The target was an acyl carrier protein from an unclassified Kitasatospora.

Target sequence: MATTTEHGPVVADIIGIFADILDADGEISPDSDFFESGGNSVLAGVLVAKLQKAFQAKVTIREVFAASTPAQLADVVVARAAAPR

Starting nanobody (VHH), numbered sequentially along the chain: DVQLQESGGGSVQAGGSLTLSCTASGLLIRLNLMGWYRQAPGKERELIATISAIGRTDYKDSVQGRFIITRDNTGDNTKSTVTLQMNRLKPEDTAVYYCNTENYRTGENTWGQGTRVTVSS

A model of the two together, with the target as the first chain:
Amino acid sequence: MATTTEHGPVVADIIGIFADILDADGEISPDSDFFESGGNSVLAGVLVAKLQKAFQAKVTIREVFAASTPAQLADVVVARAAAPR
Amino acid sequence: DVQLQESGGGSVQAGGSLTLSCTASGLLIRLNLMGWYRQAPGKERELIATISAIGRTDYKDSVQGRFIITRDNTGDNTKSTVTLQMNRLKPEDTAVYYCNTENYRTGENTWGQGTRVTVSS
Repeated sequence: MATTTEHGPVVADIIGIFADILDADGEISPDSDFFESGGNSVLAGVLVAKLQKAFQAKVTIREVFAASTPAQLADVVVARAAAPR
Repeated sequence: DVQLQESGGGSVQAGGSLTLSCTASGLLIRLNLMGWYRQAPGKERELIATISAIGRTDYKDSVQGRFIITRDNTGDNTKSTVTLQMNRLKPEDTAVYYCNTENYRTGENTWGQGTRVTVSS
């Protein structure tokens, strides 16, 4: 049974982006912290760029530091994708 | 409200190719998971391919390597176009093909009206 969480497909996409950037051989979950999973400020910049391009959402590096898990960041991505330019 | 319109169905001989298209509209639909289901006569509807907002794809084994799903999310957030390129078609691929969207927020699925594909020997 697929249990949906808020922003389910977006969370799954961000999990994939985390795994890609971090070259993680472990599992990335909705609650995995980017920085605790091997991220750093340089890689956070890469993450911001990928999110902006992928979702056409003006996500900032400050927001990544504040919302550093896929679940948290999905809320930010959806909000920024909904915002007027 | 979500609107899905499939096109591109038709008849083709085995070994041939067809391209299906789905135009989708709805609030923030570009964030949705998009996909294709099919239903052969007397069978249950089955998921055959998905593509995420960022282009991540997944395929049912029976179509892997023959079908290619692609997505055009350019433009505003309320529209998305998804394409299914079907190659090396077999009579077993004969079915009604449905475009599908899974809501980015709720996971709710919506299907289009379907487009018929007939593959003859």

All structures and effects described here came from prediction, and binding was never measured.

## Round 1: Y104->T

Y104, in the binder's CDR3, made a backbone-to-backbone hydrogen bond with target G8 and lay against target V78. Mutating it to threonine was disfavored by the calculation. No reliable binding pose emerged, perhaps because threonine's branch crowded the closely paired backbones. The starting design remained the baseline.

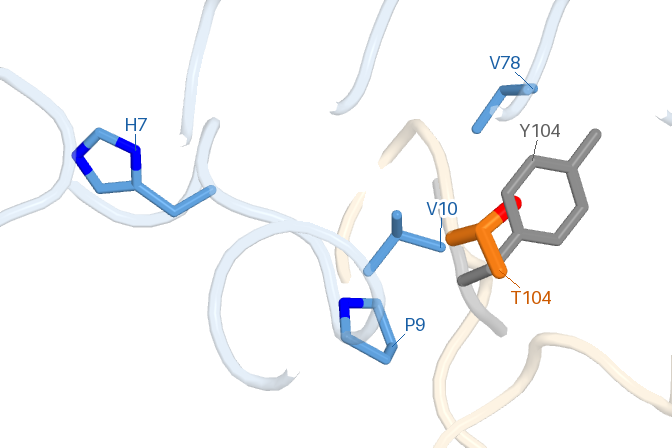
Y104->T, with the old side chain gray, the new one orange, and target H7, P9, V10 and V78 blue. Each close-up shows one of several predicted models, with close polar atoms joined by dashes; only those that persist from model to model count as bonds in the text.

## Round 2: R56->K

In CDR2, R56 rested against target G16. With lysine there, predicted affinity increased, and this became the baseline. K56 had no lasting contact with the target. Binder L31 took over target A81 from L28, and binder A53 lost its backbone hydrogen bond to target D13. These shifts did not explain the gain.

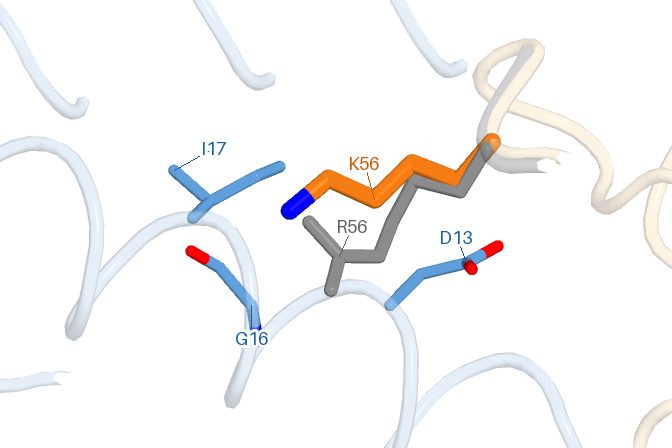
R56->K beside target D13, G16 and I17.

## Round 3: S52->R

Arginine replaced CDR2's S52, which hydrogen-bonded to target D13. The mutation was predicted to weaken binding greatly and was dropped. The complex could not be modelled with confidence. Although arginine can pair with aspartate, it was probably too long for a site that fitted serine.

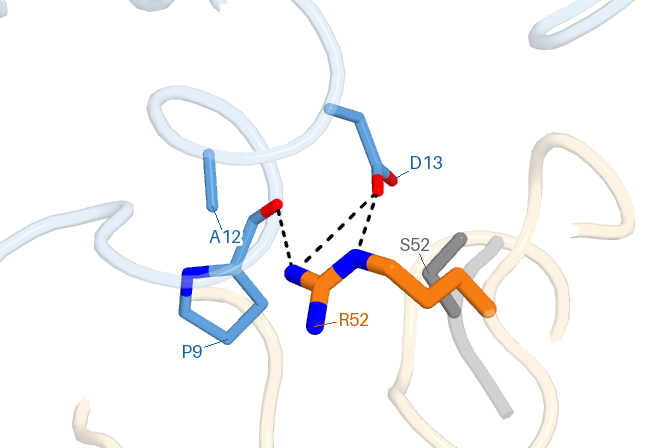
S52->R near target P9, A12 and D13.

## Round 4: L28->N and Y104->L

L28 in CDR1 touched target A82, and binder Y104 touched target V78. Predicted affinity was far lower with both mutated, so neither was kept. The pose became uncertain. Polar asparagine may have suited the small nonpolar alanine poorly, but the two effects could not be separated.

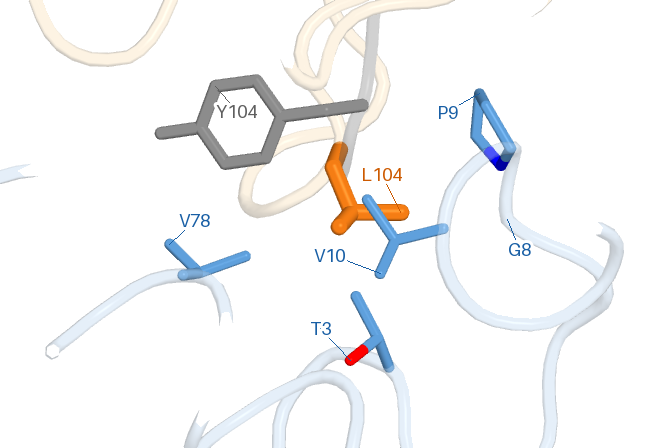
Y104->L with target T3, G8, P9, V10 and V78.

## Round 5: K56->S

Binder K56, which had no consistent target partner, was shortened to serine. This was computed to be unfavorable, and lysine stayed. S56 likewise found no partner, while binder L28 regained target A81 and binder D58 formed a hydrogen bond to the backbone of target A2. Nothing in these contacts accounted for the decline.

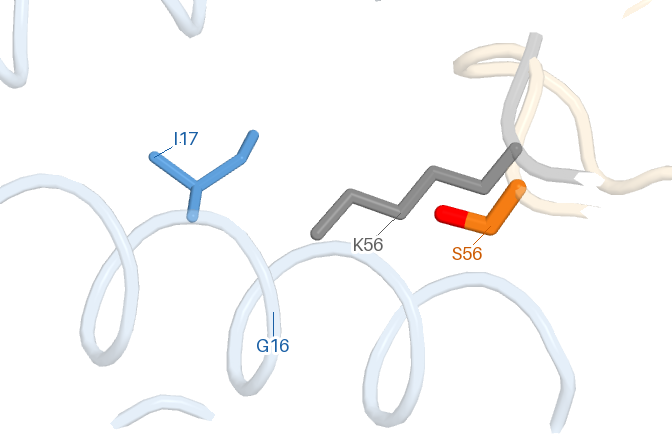
K56->S near target G16 and I17.

## Round 6: R30->F

R30 in CDR1 lay against target Q56 and hydrogen-bonded to it, close to the like charge of target R85. Predicted affinity decreased with phenylalanine, leaving the baseline unchanged. The ring contacted target F55, Q56 and A81, while binder L31 lost target V78 and A81. Removing the charge repulsion and adding nonpolar contact apparently did not make up for the lost hydrogen bond and L31's displacement.

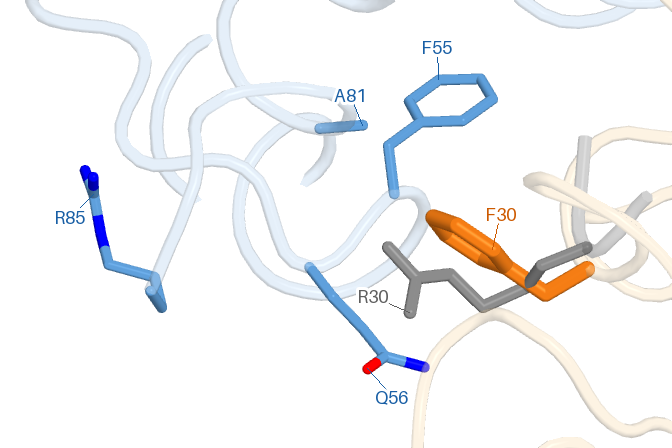
R30->F among target F55, Q56, A81 and R85.

## Round 7: L28->I

Binder L28, in contact with target A82, was exchanged for its isomer isoleucine. The calculation disfavored the mutation, and leucine was retained. I28 still reached A82, but binder R30 lost its hydrogen bond to target Q56. Branching nearer the backbone may have nudged CDR1 out of position.

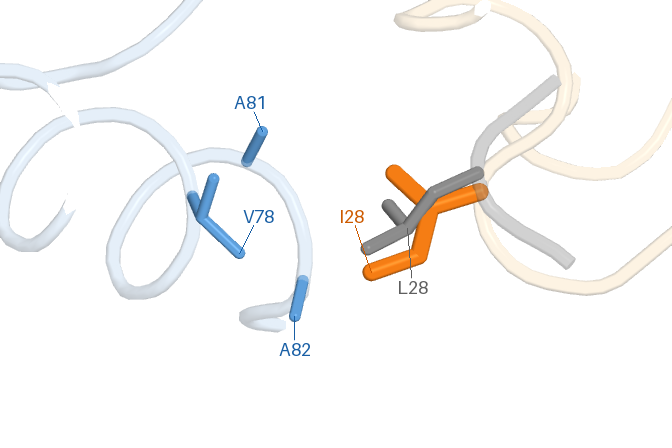
L28->I beside target V78, A81 and A82.

## Round 8: Y59->T and Y104->W

Y59 in CDR2 only grazed target M1, and binder Y104 sat against target V78. Together the mutations were predicted to weaken binding, and both were discarded. T59 made no persistent contact, and W104 kept V78. The larger ring gained no new partner, but the cost could not be assigned to either mutation.

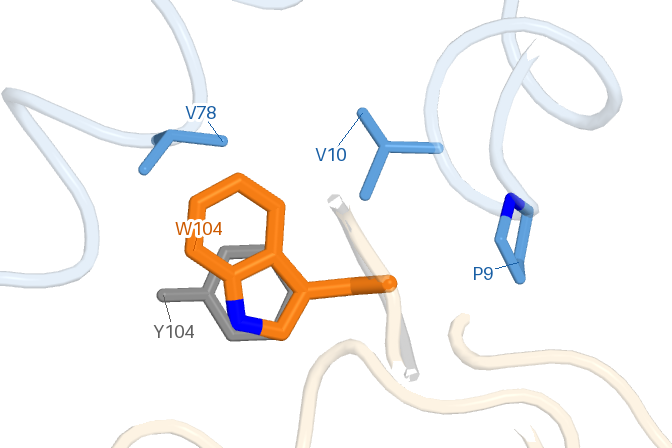
Y104->W with target P9, V10 and V78.

## Round 9: S52->N

Binder S52, the hydrogen-bond partner of target D13, became asparagine. Predicted affinity decreased sharply, so serine stayed. There was no dependable pose. Asparagine can also donate hydrogen bonds, which suggested that the site needed serine's size and geometry as well as its polarity.

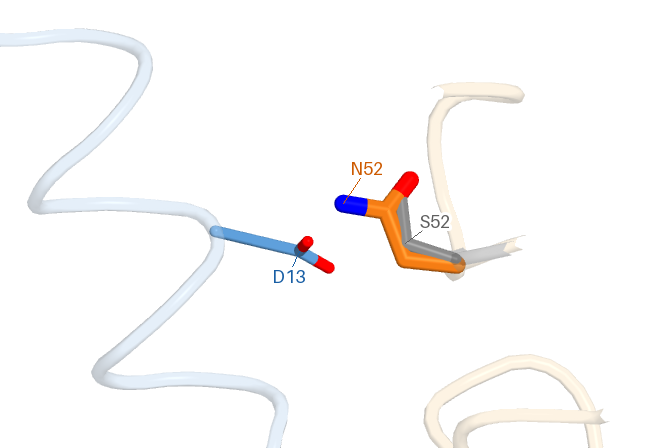
S52->N near target D13, with the variant overlaid on the baseline's pose.

## Round 10: A53->L and E102->Q

A53 in CDR2 contacted target F55. E102 in CDR3 lay against target T4 and P9 and hydrogen-bonded to the backbone of target T5. The pair of mutations was favored by the calculation and entered the baseline.

L53 kept the F55 contact, while Q102 only brushed target T3 and P9. Binder R30 moved its hydrogen bond from target Q56 to the backbone of target A54, and the backbone of binder G75 bonded to Q56. Binder L28 regained target A81, while L31 lost that residue and target V78. Leucine may have covered the aromatic ring better, and glutamine removed a charge facing an acidic protein, but neither was tested alone.

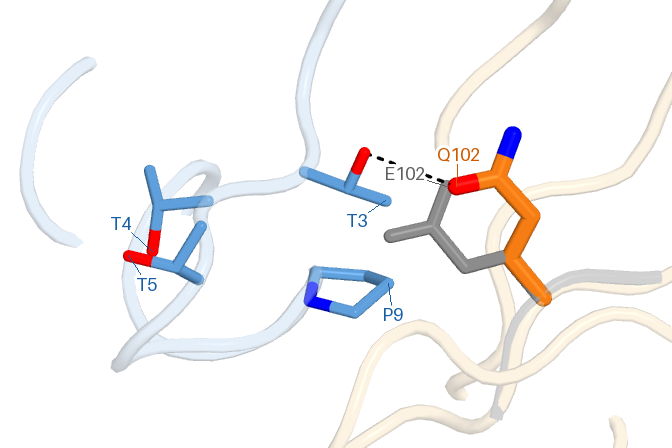
E102->Q beside target T3, T4, T5 and P9.

## Round 11: L28->V and L31->F

In CDR1, L28 covered target A81 and A82, and L31 contacted target V10 and F55. The double mutation was computed to be highly unfavorable and was set aside. No clear pose was found. Valine may have been too short, phenylalanine too bulky, or both.

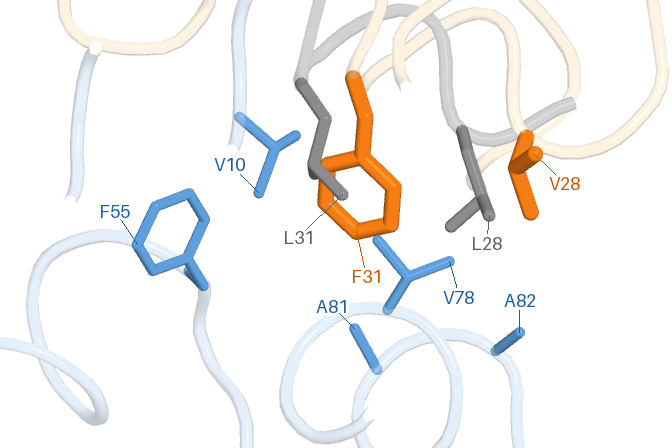
L28->V and L31->F with target V10, F55, V78, A81 and A82.

## Round 12: Y104->N

By now binder Y104 formed its backbone-to-backbone hydrogen bond with target V10 and touched both V10 and target V78. Predicted affinity was higher with asparagine, which joined the baseline.

N104 kept both V10 interactions and gave up V78. Neighboring binder R105 lost a backbone hydrogen bond to target G8, but settled against V78 and formed a salt bridge with target D75. Binder Q102 gained contact with target T4. Removing the ring probably opened room for R105, although the threonine result on an earlier baseline suggested that smaller size alone was not enough.

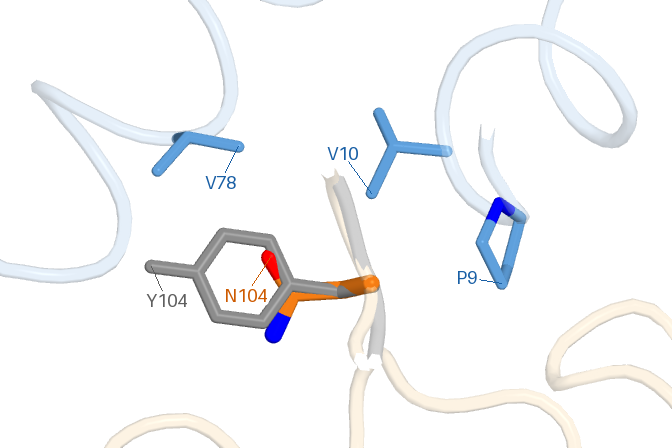
Y104->N near target P9, V10 and V78.

## Round 13: R30->F and L31->H

Binder R30 hydrogen-bonded to the backbone of target A54 and touched target Q56, while binder L31 lay on target V10 and F55. Mutating both was strongly disfavored by the calculation, and the baseline stood. The binder could not be placed reliably. R30->F had already been unfavorable alone, and a polar histidine on this hydrophobic patch may have added to the cost.

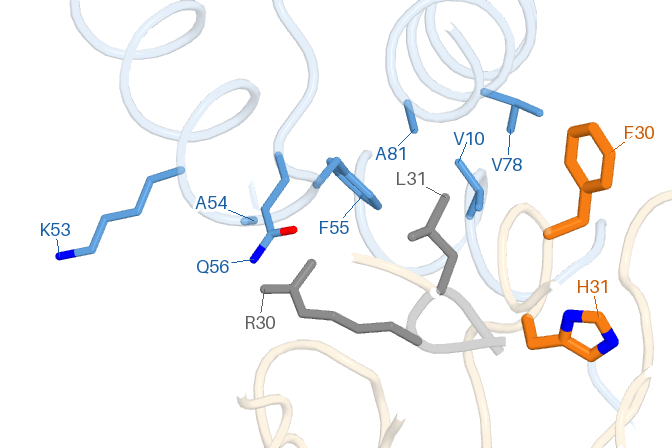
R30->F and L31->H overlaid on the baseline's pose, with target V10, K53, A54, F55, Q56, V78 and A81.

## Round 14: S52->K

Binder S52 still hydrogen-bonded to target D13 when lysine was tried in its place. Predicted affinity was much lower, and the mutation was dropped. The pose was again unresolved. As with arginine, a complementary charge seemingly could not compensate for the extra length.

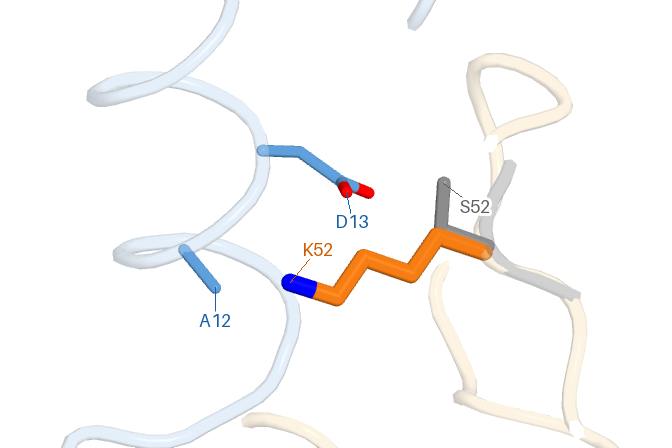
S52->K near target A12 and D13, overlaid on the baseline's pose.

## Round 15: T50->I

T50 in CDR2, which made only a glancing contact with target M1, became isoleucine. This was predicted to weaken binding substantially and was not kept. No trustworthy pose resulted. So marginal a contact did not explain the loss, and the threonine may instead have supported the binder's own structure.

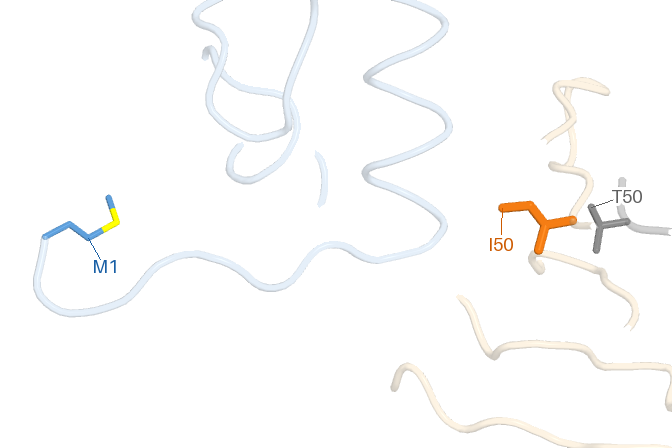
T50->I near target M1.

## Round 16: L33->F

L33 in CDR1 rested on target P9. Predicted affinity decreased steeply with phenylalanine, so leucine remained. The binder's placement became uncertain. Aromatic rings often stack well on proline, but this one may have lacked the room.

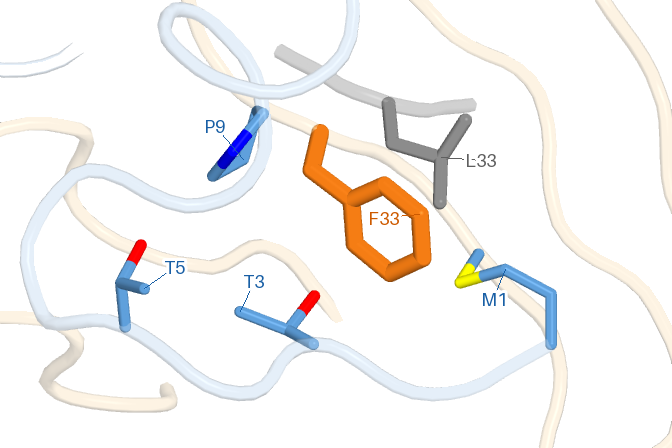
L33->F with target M1, T3, T5 and P9.

## Round 17: N104->I

Binder N104 touched target V10 and shared a backbone hydrogen bond with it. Isoleucine was computed to be very unfavorable, and asparagine was retained. No convincing pose was obtained. Isoleucine, like threonine, branches next to the backbone, which may have interfered with the pairing of the two chains.

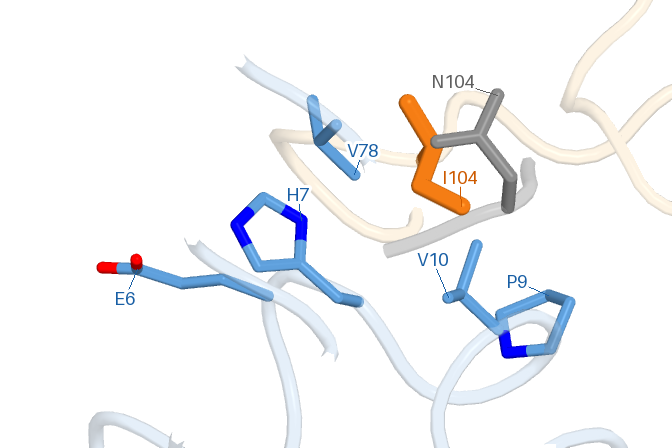
N104->I with target E6, H7, P9, V10 and V78.

## The best design

The round 12 design was best overall, carrying A53->L, R56->K, E102->Q and Y104->N. Its interface was modelled with confidence, and its predicted affinity was far higher than that of the starting nanobody.

Final sequence: DVQLQESGGGSVQAGGSLTLSCTASGLLIRLNLMGWYRQAPGKERELIATISLIGKTDYKDSVQGRFIITRDNTGDNTKSTVTLQMNRLKPEDTAVYYCNTQNNRTGENTWGQGTRVTVSS

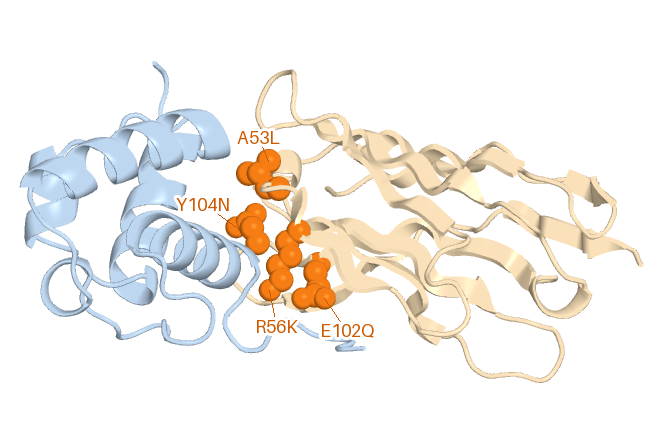
The final complex, with the target pale blue, the binder pale orange and the mutated side chains as orange spheres.

## What the target wanted

The predictions favored aliphatic side chains on the target's nonpolar surface: binder L28 on target A81 and A82, L31 on V10 and F55, L33 on P9, L53 on F55, and I54, never varied, on I17. Polar anchors completed the interface. Binder S52 offered a small hydroxyl to target D13, and binder R30 donated a hydrogen bond to the backbone of target A54. In CDR3, Q102 bonded to target T5, and compact N104 paired with the backbone of target V10, leaving R105 to reach target D75. The calculation also preferred lysine at binder position 56, for no evident reason, and favored L53 and Q102 only as a tested pair.

In the binder, the predictions argued against enlarging S52, putting phenylalanine at 30 or 33, and placing isoleucine at 28 or 50 or a β-branched residue at 104. Rings at 31 also fared badly, though only alongside other mutations.